Mutations in a minibinder against a Rhabditida cytidine deaminase

The target is cytidine deaminase from Rhabditida, possibly a single domain of it: MATTKANLTQFEQELVDKAVGAMEKAYCKYSGFKVGAALVCEDGEIIIGANHENASYGATICAERSAMVTALTKGHRKFKLLAVATELEAPCSPCGICRQYLIEFGDYKVILGSSTSDQIIETTTYGLLPYAFTPKSLDDHEKEAEERNHQEGEKKH

Starting minibinder: GYFERMIAVVEAQGLDAPVTQAGRDAMAFARYDLADPNLDDSDADSILAVMRKASPRDRRELLIETYERDPDLADYHAEQLLRDQ

The predicted pose of the binder on its target:
Amino acid sequence: MATTKANLTQFEQELVDKAVGAMEKAYCKYSGFKVGAALVCEDGEIIIGANHENASYGATICAERSAMVTALTKGHRKFKLLAVATELEAPCSPCGICRQYLIEFGDYKVILGSSTSDQIIETTTYGLLPYAFTPKSLDDHEKEAEERNHQEGEKKH
Amino acid sequence: GYFERMIAVVEAQGLDAPVTQAGRDAMAFARYDLADPNLDDSDADSILAVMRKASPRDRRELLIETYERDPDLADYHAEQLLRDQ
């Protein structure tokens, strides 16, 4: 949902500010495009991230993943809120790899903001990747495979 | 009940612990979470997680603020914290 920064809660405004501040930690020699992220864990710890580009562009780590891998290495597994900021006036969405990475850990709020405007998009990980392949998809496959094997065994006896 | 007992425990622990940035961030988040008009079990668990890691002063403040919103929830949190003792 499109909105403005003033319509966010004070906590959310400050989280966007942390994401903007994190942009200064970017390593973006090739594009010059700084992205920052601020991730809120279930216990309120805030982890920042910034994009780290590589000469092999496929090896680039986005800001969102930078924050997430840091949080995961610290032992966090549940997340409440993510802010992402770029220098574009219009909020920029995470790339597809980042959307998949974020949704692995469930549905939580995502705020997309800007260092150069008050424009905000409020969404969720599920809103960013509809019909996603998730851990539930693999759980459903395993359950259905077990049911088929049971049915096969019953027919033989 | 449990709320009053836990407040007494926290006050006995002392309220002079240093304020840290991590503590300020966690309290800001807990208050944001508590302000949600549709507070659910996930929010309640998150507030408890903050309480468990908080200084005695912050834990006391958060217990009181939770009580003002939902006395039964505060009592539940207090019970969990007492079991941690």

Every structure and effect described here is a computed prediction, with no binding measurements behind it.

1. Y32I with S46T is predicted to impair binding severely. In the starting binder, Tyr32 on helix 2 lies against target Thr9, Phe11, Glu12 and Leu81 and hydrogen-bonds to Glu12. Ser46 on helix 3 hydrogen-bonds to the backbone of target Glu42. The variant cannot be placed reliably. Isoleucine lacks tyrosine's ring and hydroxyl, a plausible cause, though threonine's extra methyl may also matter.

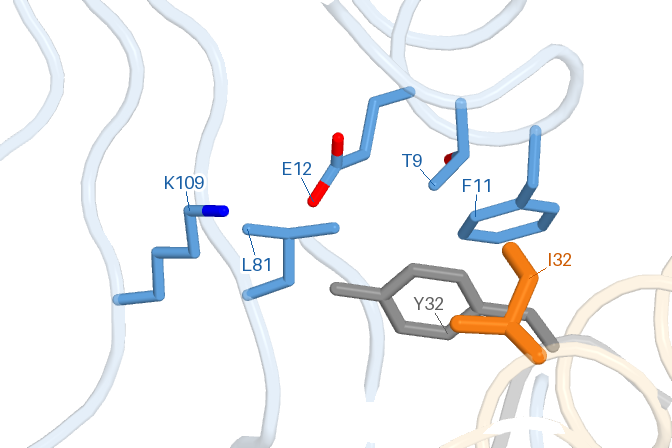
Y32I laid onto the earlier pose by target Thr9, Phe11, Glu12 and Leu81, with the old side chain gray, the new one orange and target residues blue. The close-ups each come from a single predicted structure, whose polar contacts are dashed; a bond that most other predictions lack is treated as absent in the text.

2. V9A with F29L is predicted to boost binding greatly, and the variant becomes the running best. Binder position 9, on helix 1, has no steady target contact before or after. Leu29 on helix 2 meets the same target residues as phenylalanine did: Phe11, Val40, Gly44 and Lys80. A smaller hydrophobic group may fit this largely nonpolar patch more comfortably, but the contacts do not establish which mutation helps.

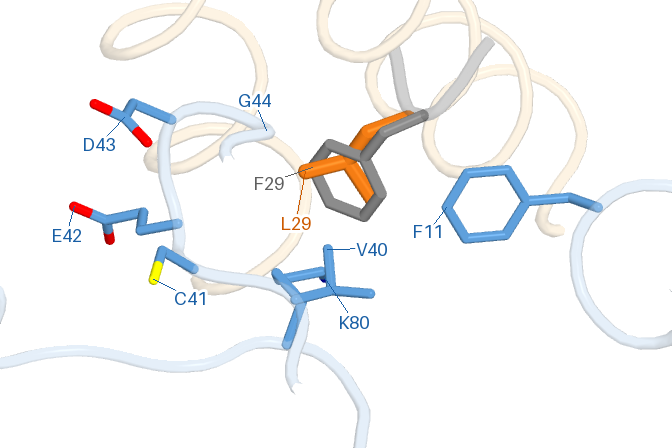
F29L among target Phe11, Val40, Gly44 and Lys80.

3. With E4R and A49R, computed binding goes down sharply. Binder position 4 stays clear of the target. On helix 3, Ala49 touches target Glu42 and Asp43, whereas arginine forms a salt bridge with Glu42 and leaves Asp43. Meanwhile binder Leu29 loses target Phe11 and Val40, and binder Asp25 loses target Ile46. The new charge pair seems poor compensation for that hydrophobic packing.

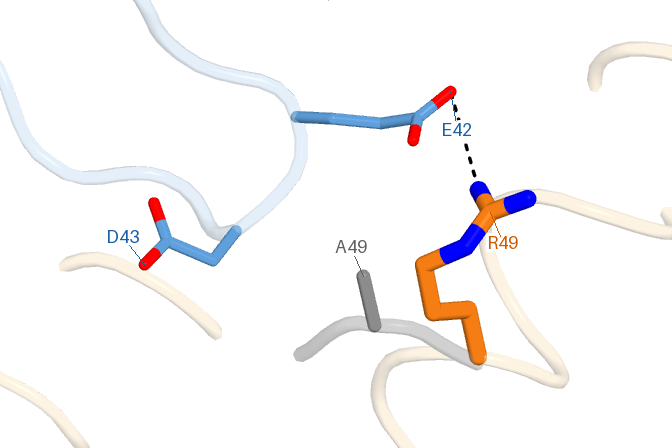
A49R beside target Glu42 and Asp43.

4. D33F with A49V is disfavored by the calculation. Binder Asp33, on helix 2, trades its salt bridge to target Lys80 for phenylalanine packing, and binder Asp43 also loses its bridge to that lysine. Val49 keeps only target Glu42 of alanine's two partners. Leaving the lysine without either charge partner may account for the decline.

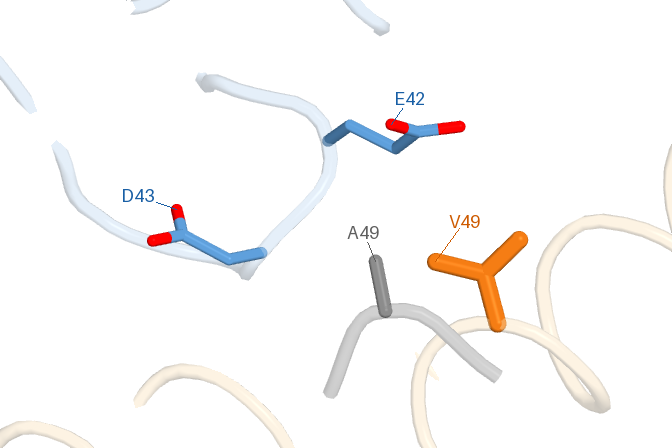
A49V beside target Glu42 and Asp43.

5. L29F with D33L is predicted to be roughly neutral. The restored Phe29 covers leucine's patch and also reaches target Asp43. Leu33 gives up the salt bridge and only grazes target Lys80, but binder Ser42 gains a hydrogen bond to that lysine and binder Asp25 pairs with target Lys18. Gains and losses may cancel, and the running best stands.

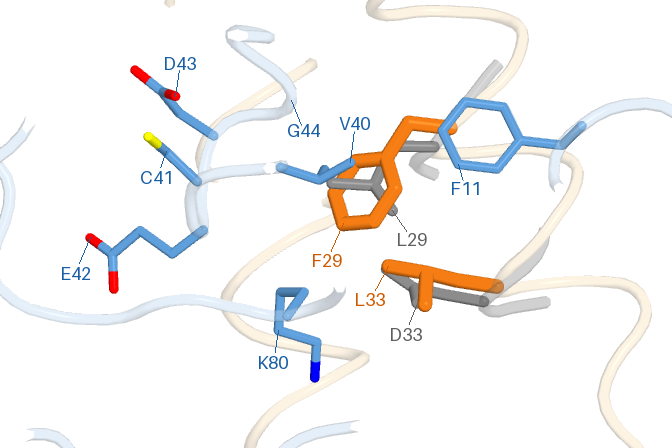
L29F and D33L near target Phe11, Val40, Asp43, Gly44 and Lys80.

6. Together, D25N, A28K and K53R are predicted to be strongly deleterious. In the running best, Asp25 rests on target Ile46, Ala28 on target Phe11, and Lys53 forms a salt bridge with target Asp43. No dependable binding mode emerges for the variant. Arginine preserves the charge at 53, so a long, charged lysine crowding Phe11 is perhaps the likelier culprit.

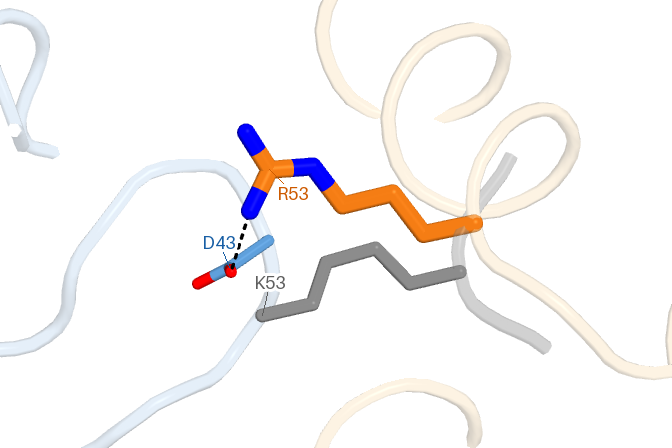
K53R beside target Asp43.

7. The calculation strongly disfavors L29M, D45A and K53Q in combination. Binder Asp45 sits close to the like-charged target Glu42, so alanine should relieve some repulsion. However, glutamine cannot reproduce the salt bridge from Lys53 to target Asp43, and methionine puts a more flexible chain on the hydrophobic patch. The variant's position is too uncertain to separate these effects.

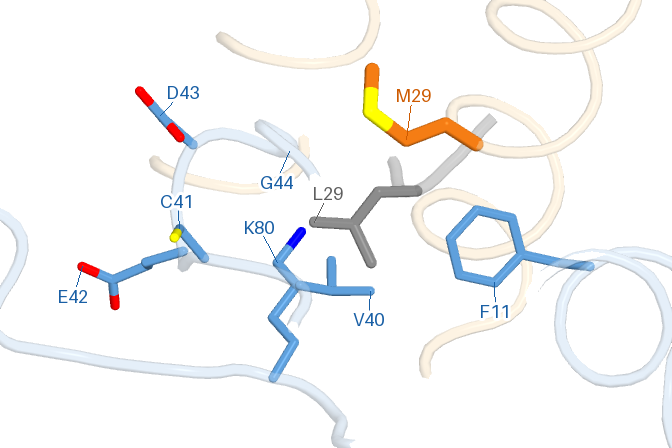
L29M among target Phe11, Val40, Gly44 and Lys80.

8. A26L, L29Y and D45E are predicted to diminish binding greatly. Leu26 presses on target Gly44, which alanine only brushed, Tyr29 retains leucine's partners, and Glu45 has no steady contact. Binder Asp25, Ser46 and Ala49 lose their packing against target Ile46, Lys80 and Glu42, respectively. Extra bulk on helix 2 may prevent the surrounding residues from settling.

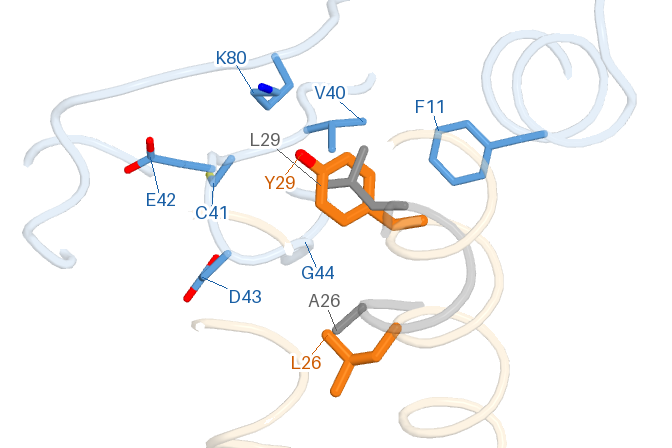
L29Y and A26L near target Phe11, Val40, Gly44 and Lys80.

9. With D25P, L29I and Y32N, computed binding falls steeply, and no reliable arrangement is found. All three alter the face of helix 2 that covers target Ile46, Val40 and Phe11. Proline can disrupt a helix, isoleucine branches nearer the backbone than leucine, and asparagine lacks tyrosine's broad surface. Any of these could be responsible.

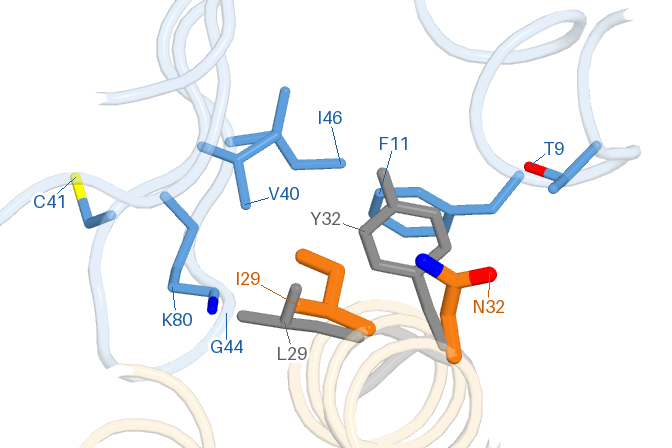
Y32N and L29I laid onto the earlier pose by target Thr9, Phe11, Val40 and Gly44.

10. D25S, D33A and V50I are predicted to impair binding heavily. The first two shorten the binder side chains that meet target Ile46 and Lys80, removing the salt bridge from position 33. The third enlarges a helix 3 residue lying against target Asp43. Lost contact and crowding are both possible, but the modelled complex is too doubtful to decide.

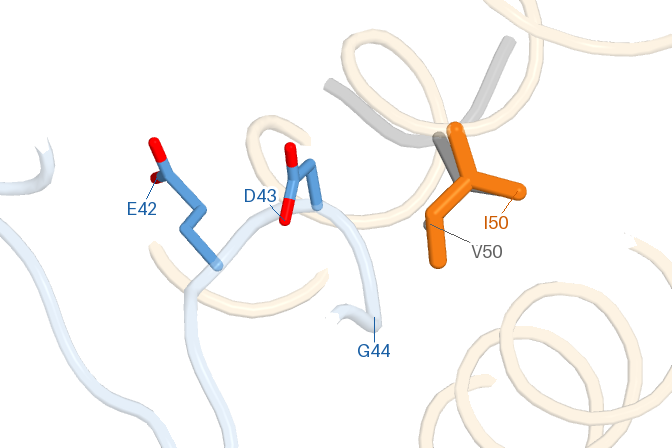
V50I near target Glu42, Asp43 and Gly44.

11. D33S with S42G is predicted to be deleterious. Binder Ser33 only skims target Lys80, where aspartate formed a salt bridge, and position 42 remains marginal to that lysine. Other contacts hold. Serine apparently offers little in exchange for the charge pair, and glycine may loosen helix 3.

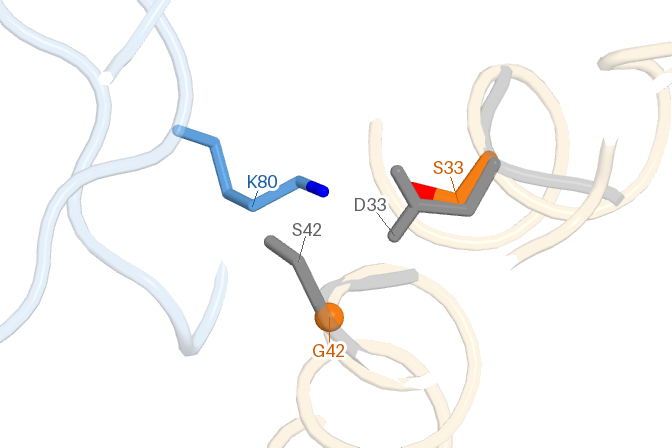
D33S and S42G beside target Lys80.

12. Q21E, D33L and M51L are predicted to improve binding, and this variant becomes the running best. Binder Glu21 comes just within reach of target Lys18, while position 51 still lacks steady contact. Leu33 replaces a salt bridge with packing on target Lys80, presumably along its hydrocarbon stem. That lysine keeps its bridge to binder Asp43 and gains a hydrogen bond from binder Ser42, and binder Tyr32 regains target Leu81. Since D33L also appears in the neutral variant 5, it cannot take sole credit.

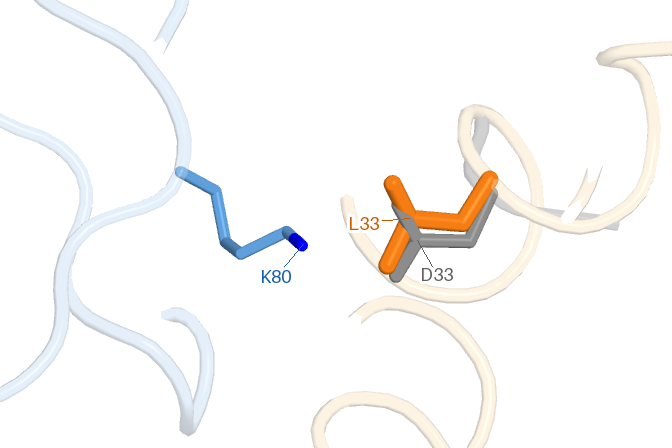
D33L beside target Lys80.

13. L29F, L33Y and K53T send computed binding far down. Phe29 extends to target Glu42 and Asp43, and Tyr33 still lies on target Lys80, but Thr53 loses the salt bridge to target Asp43. Binder Asp25, Ala28 and Tyr32 part from target Ile46, Phe11 and Leu81, respectively. The two rings may prop helix 2 away from the surface.

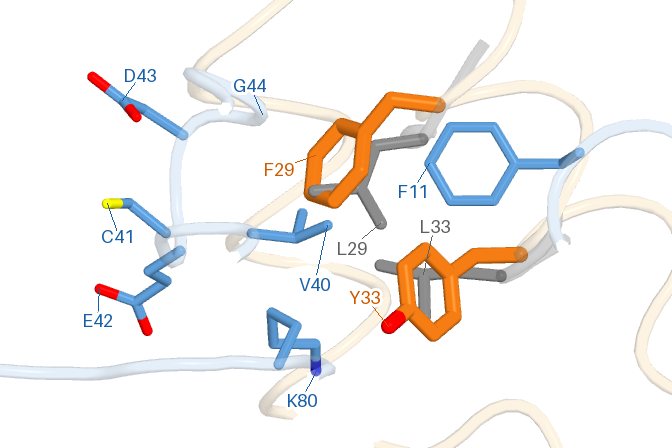
L29F and L33Y near target Phe11, Val40, Glu42, Asp43 and Lys80.

14. D25E with L29V is predicted to diminish binding. The longer Glu25 keeps target Ile46 and adds a salt bridge to target Lys18. Val29 touches Ile46 but no longer reaches target Lys80, and binder Ala49 loses target Glu42. Valine may be too short to span the patch, a cost the new bridge does not appear to cover.

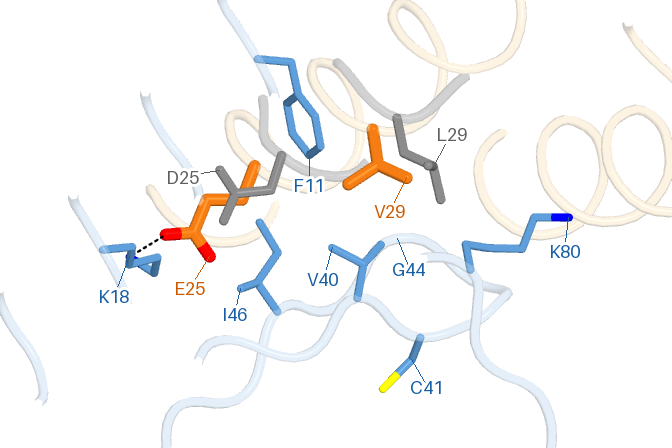
L29V and D25E near target Phe11, Lys18, Val40, Ile46 and Lys80.

15. Y32L with K53Y is strongly disfavored by the calculation, which finds no convincing placement. Leucine cannot supply the hydrogen bond from binder Tyr32 to target Glu12, and tyrosine lacks the charge that pairs binder Lys53 with target Asp43. The variant probably loses a polar anchor on each helix.

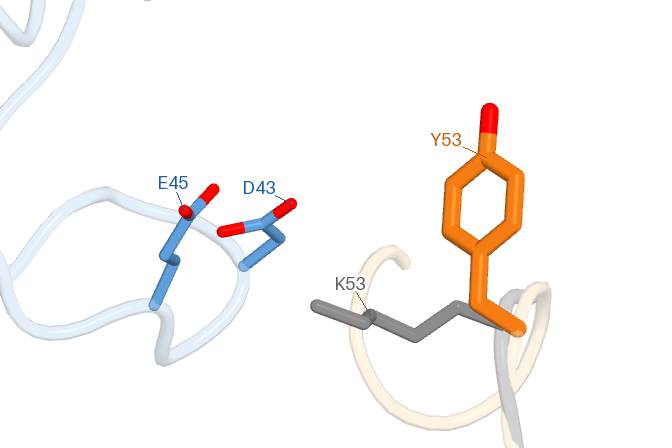
K53Y laid onto the earlier pose by target Asp43 and Glu45.

16. R24K, Y32N and V50H are predicted to be highly deleterious, leaving the complex poorly defined. Binder Arg24 has no steady target contact to lose. Asn32 removes the ring beside target Phe11 and Leu81, and His50 puts a larger, polar group where valine meets target Asp43. The result fits a need for Tyr32 without isolating it.

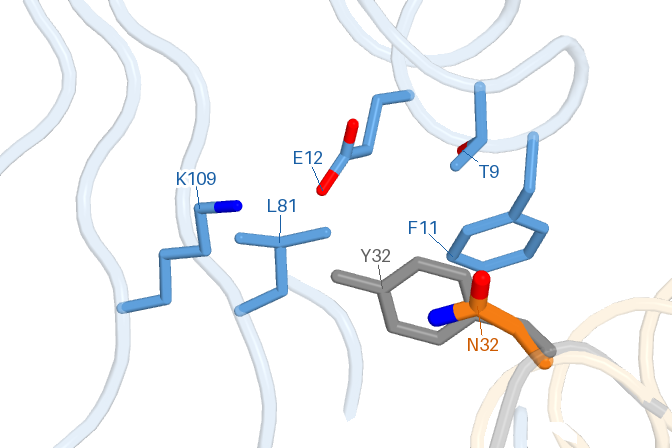
Y32N laid onto the earlier pose by target Thr9, Phe11, Glu12 and Leu81.

The best design overall is variant 12, carrying V9A, Q21E, F29L, D33L and M51L. It has a confidently modelled interface and is predicted to bind far better than the starting design.

Final sequence: GYFERMIAAVEAQGLDAPVTEAGRDAMALARYLLADPNLDDSDADSILAVLRKASPRDRRELLIETYERDPDLADYHAEQLLRDQ

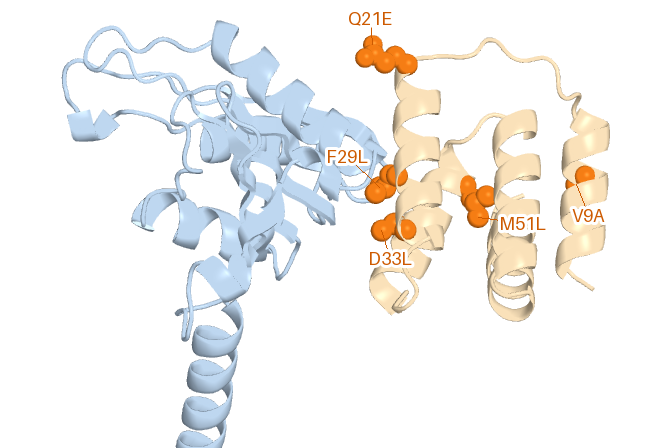
The final complex, with the target pale blue, the binder pale orange and side chains that differ from the start as orange spheres.

The predictions favor a binder whose helix 2 closely covers the target's hydrophobic patch: Asp25 on target Ile46, a small Ala28 on Phe11, and a medium-sized Leu29 across Phe11, Val40 and Gly44. Binder Tyr32 adds a ring and a hydrogen bond to target Glu12, and every variant replacing it loses a reliable pose. Target Lys80 is best served by packing from binder Leu33 alongside polar contacts from binder Ser42 and Asp43. On helix 3, the calculations favor compact Ser46, Ala49 and Val50 against the target's acidic Glu42–Asp43 loop, with Lys53 supplying the opposite charge.

They disfavor variants that replace Tyr32 or Lys53, add bulk at 26, 28, 49 or 50, or gain a salt bridge while giving up packing. Because the mutations always come in groups, each preference at a single position remains an inference.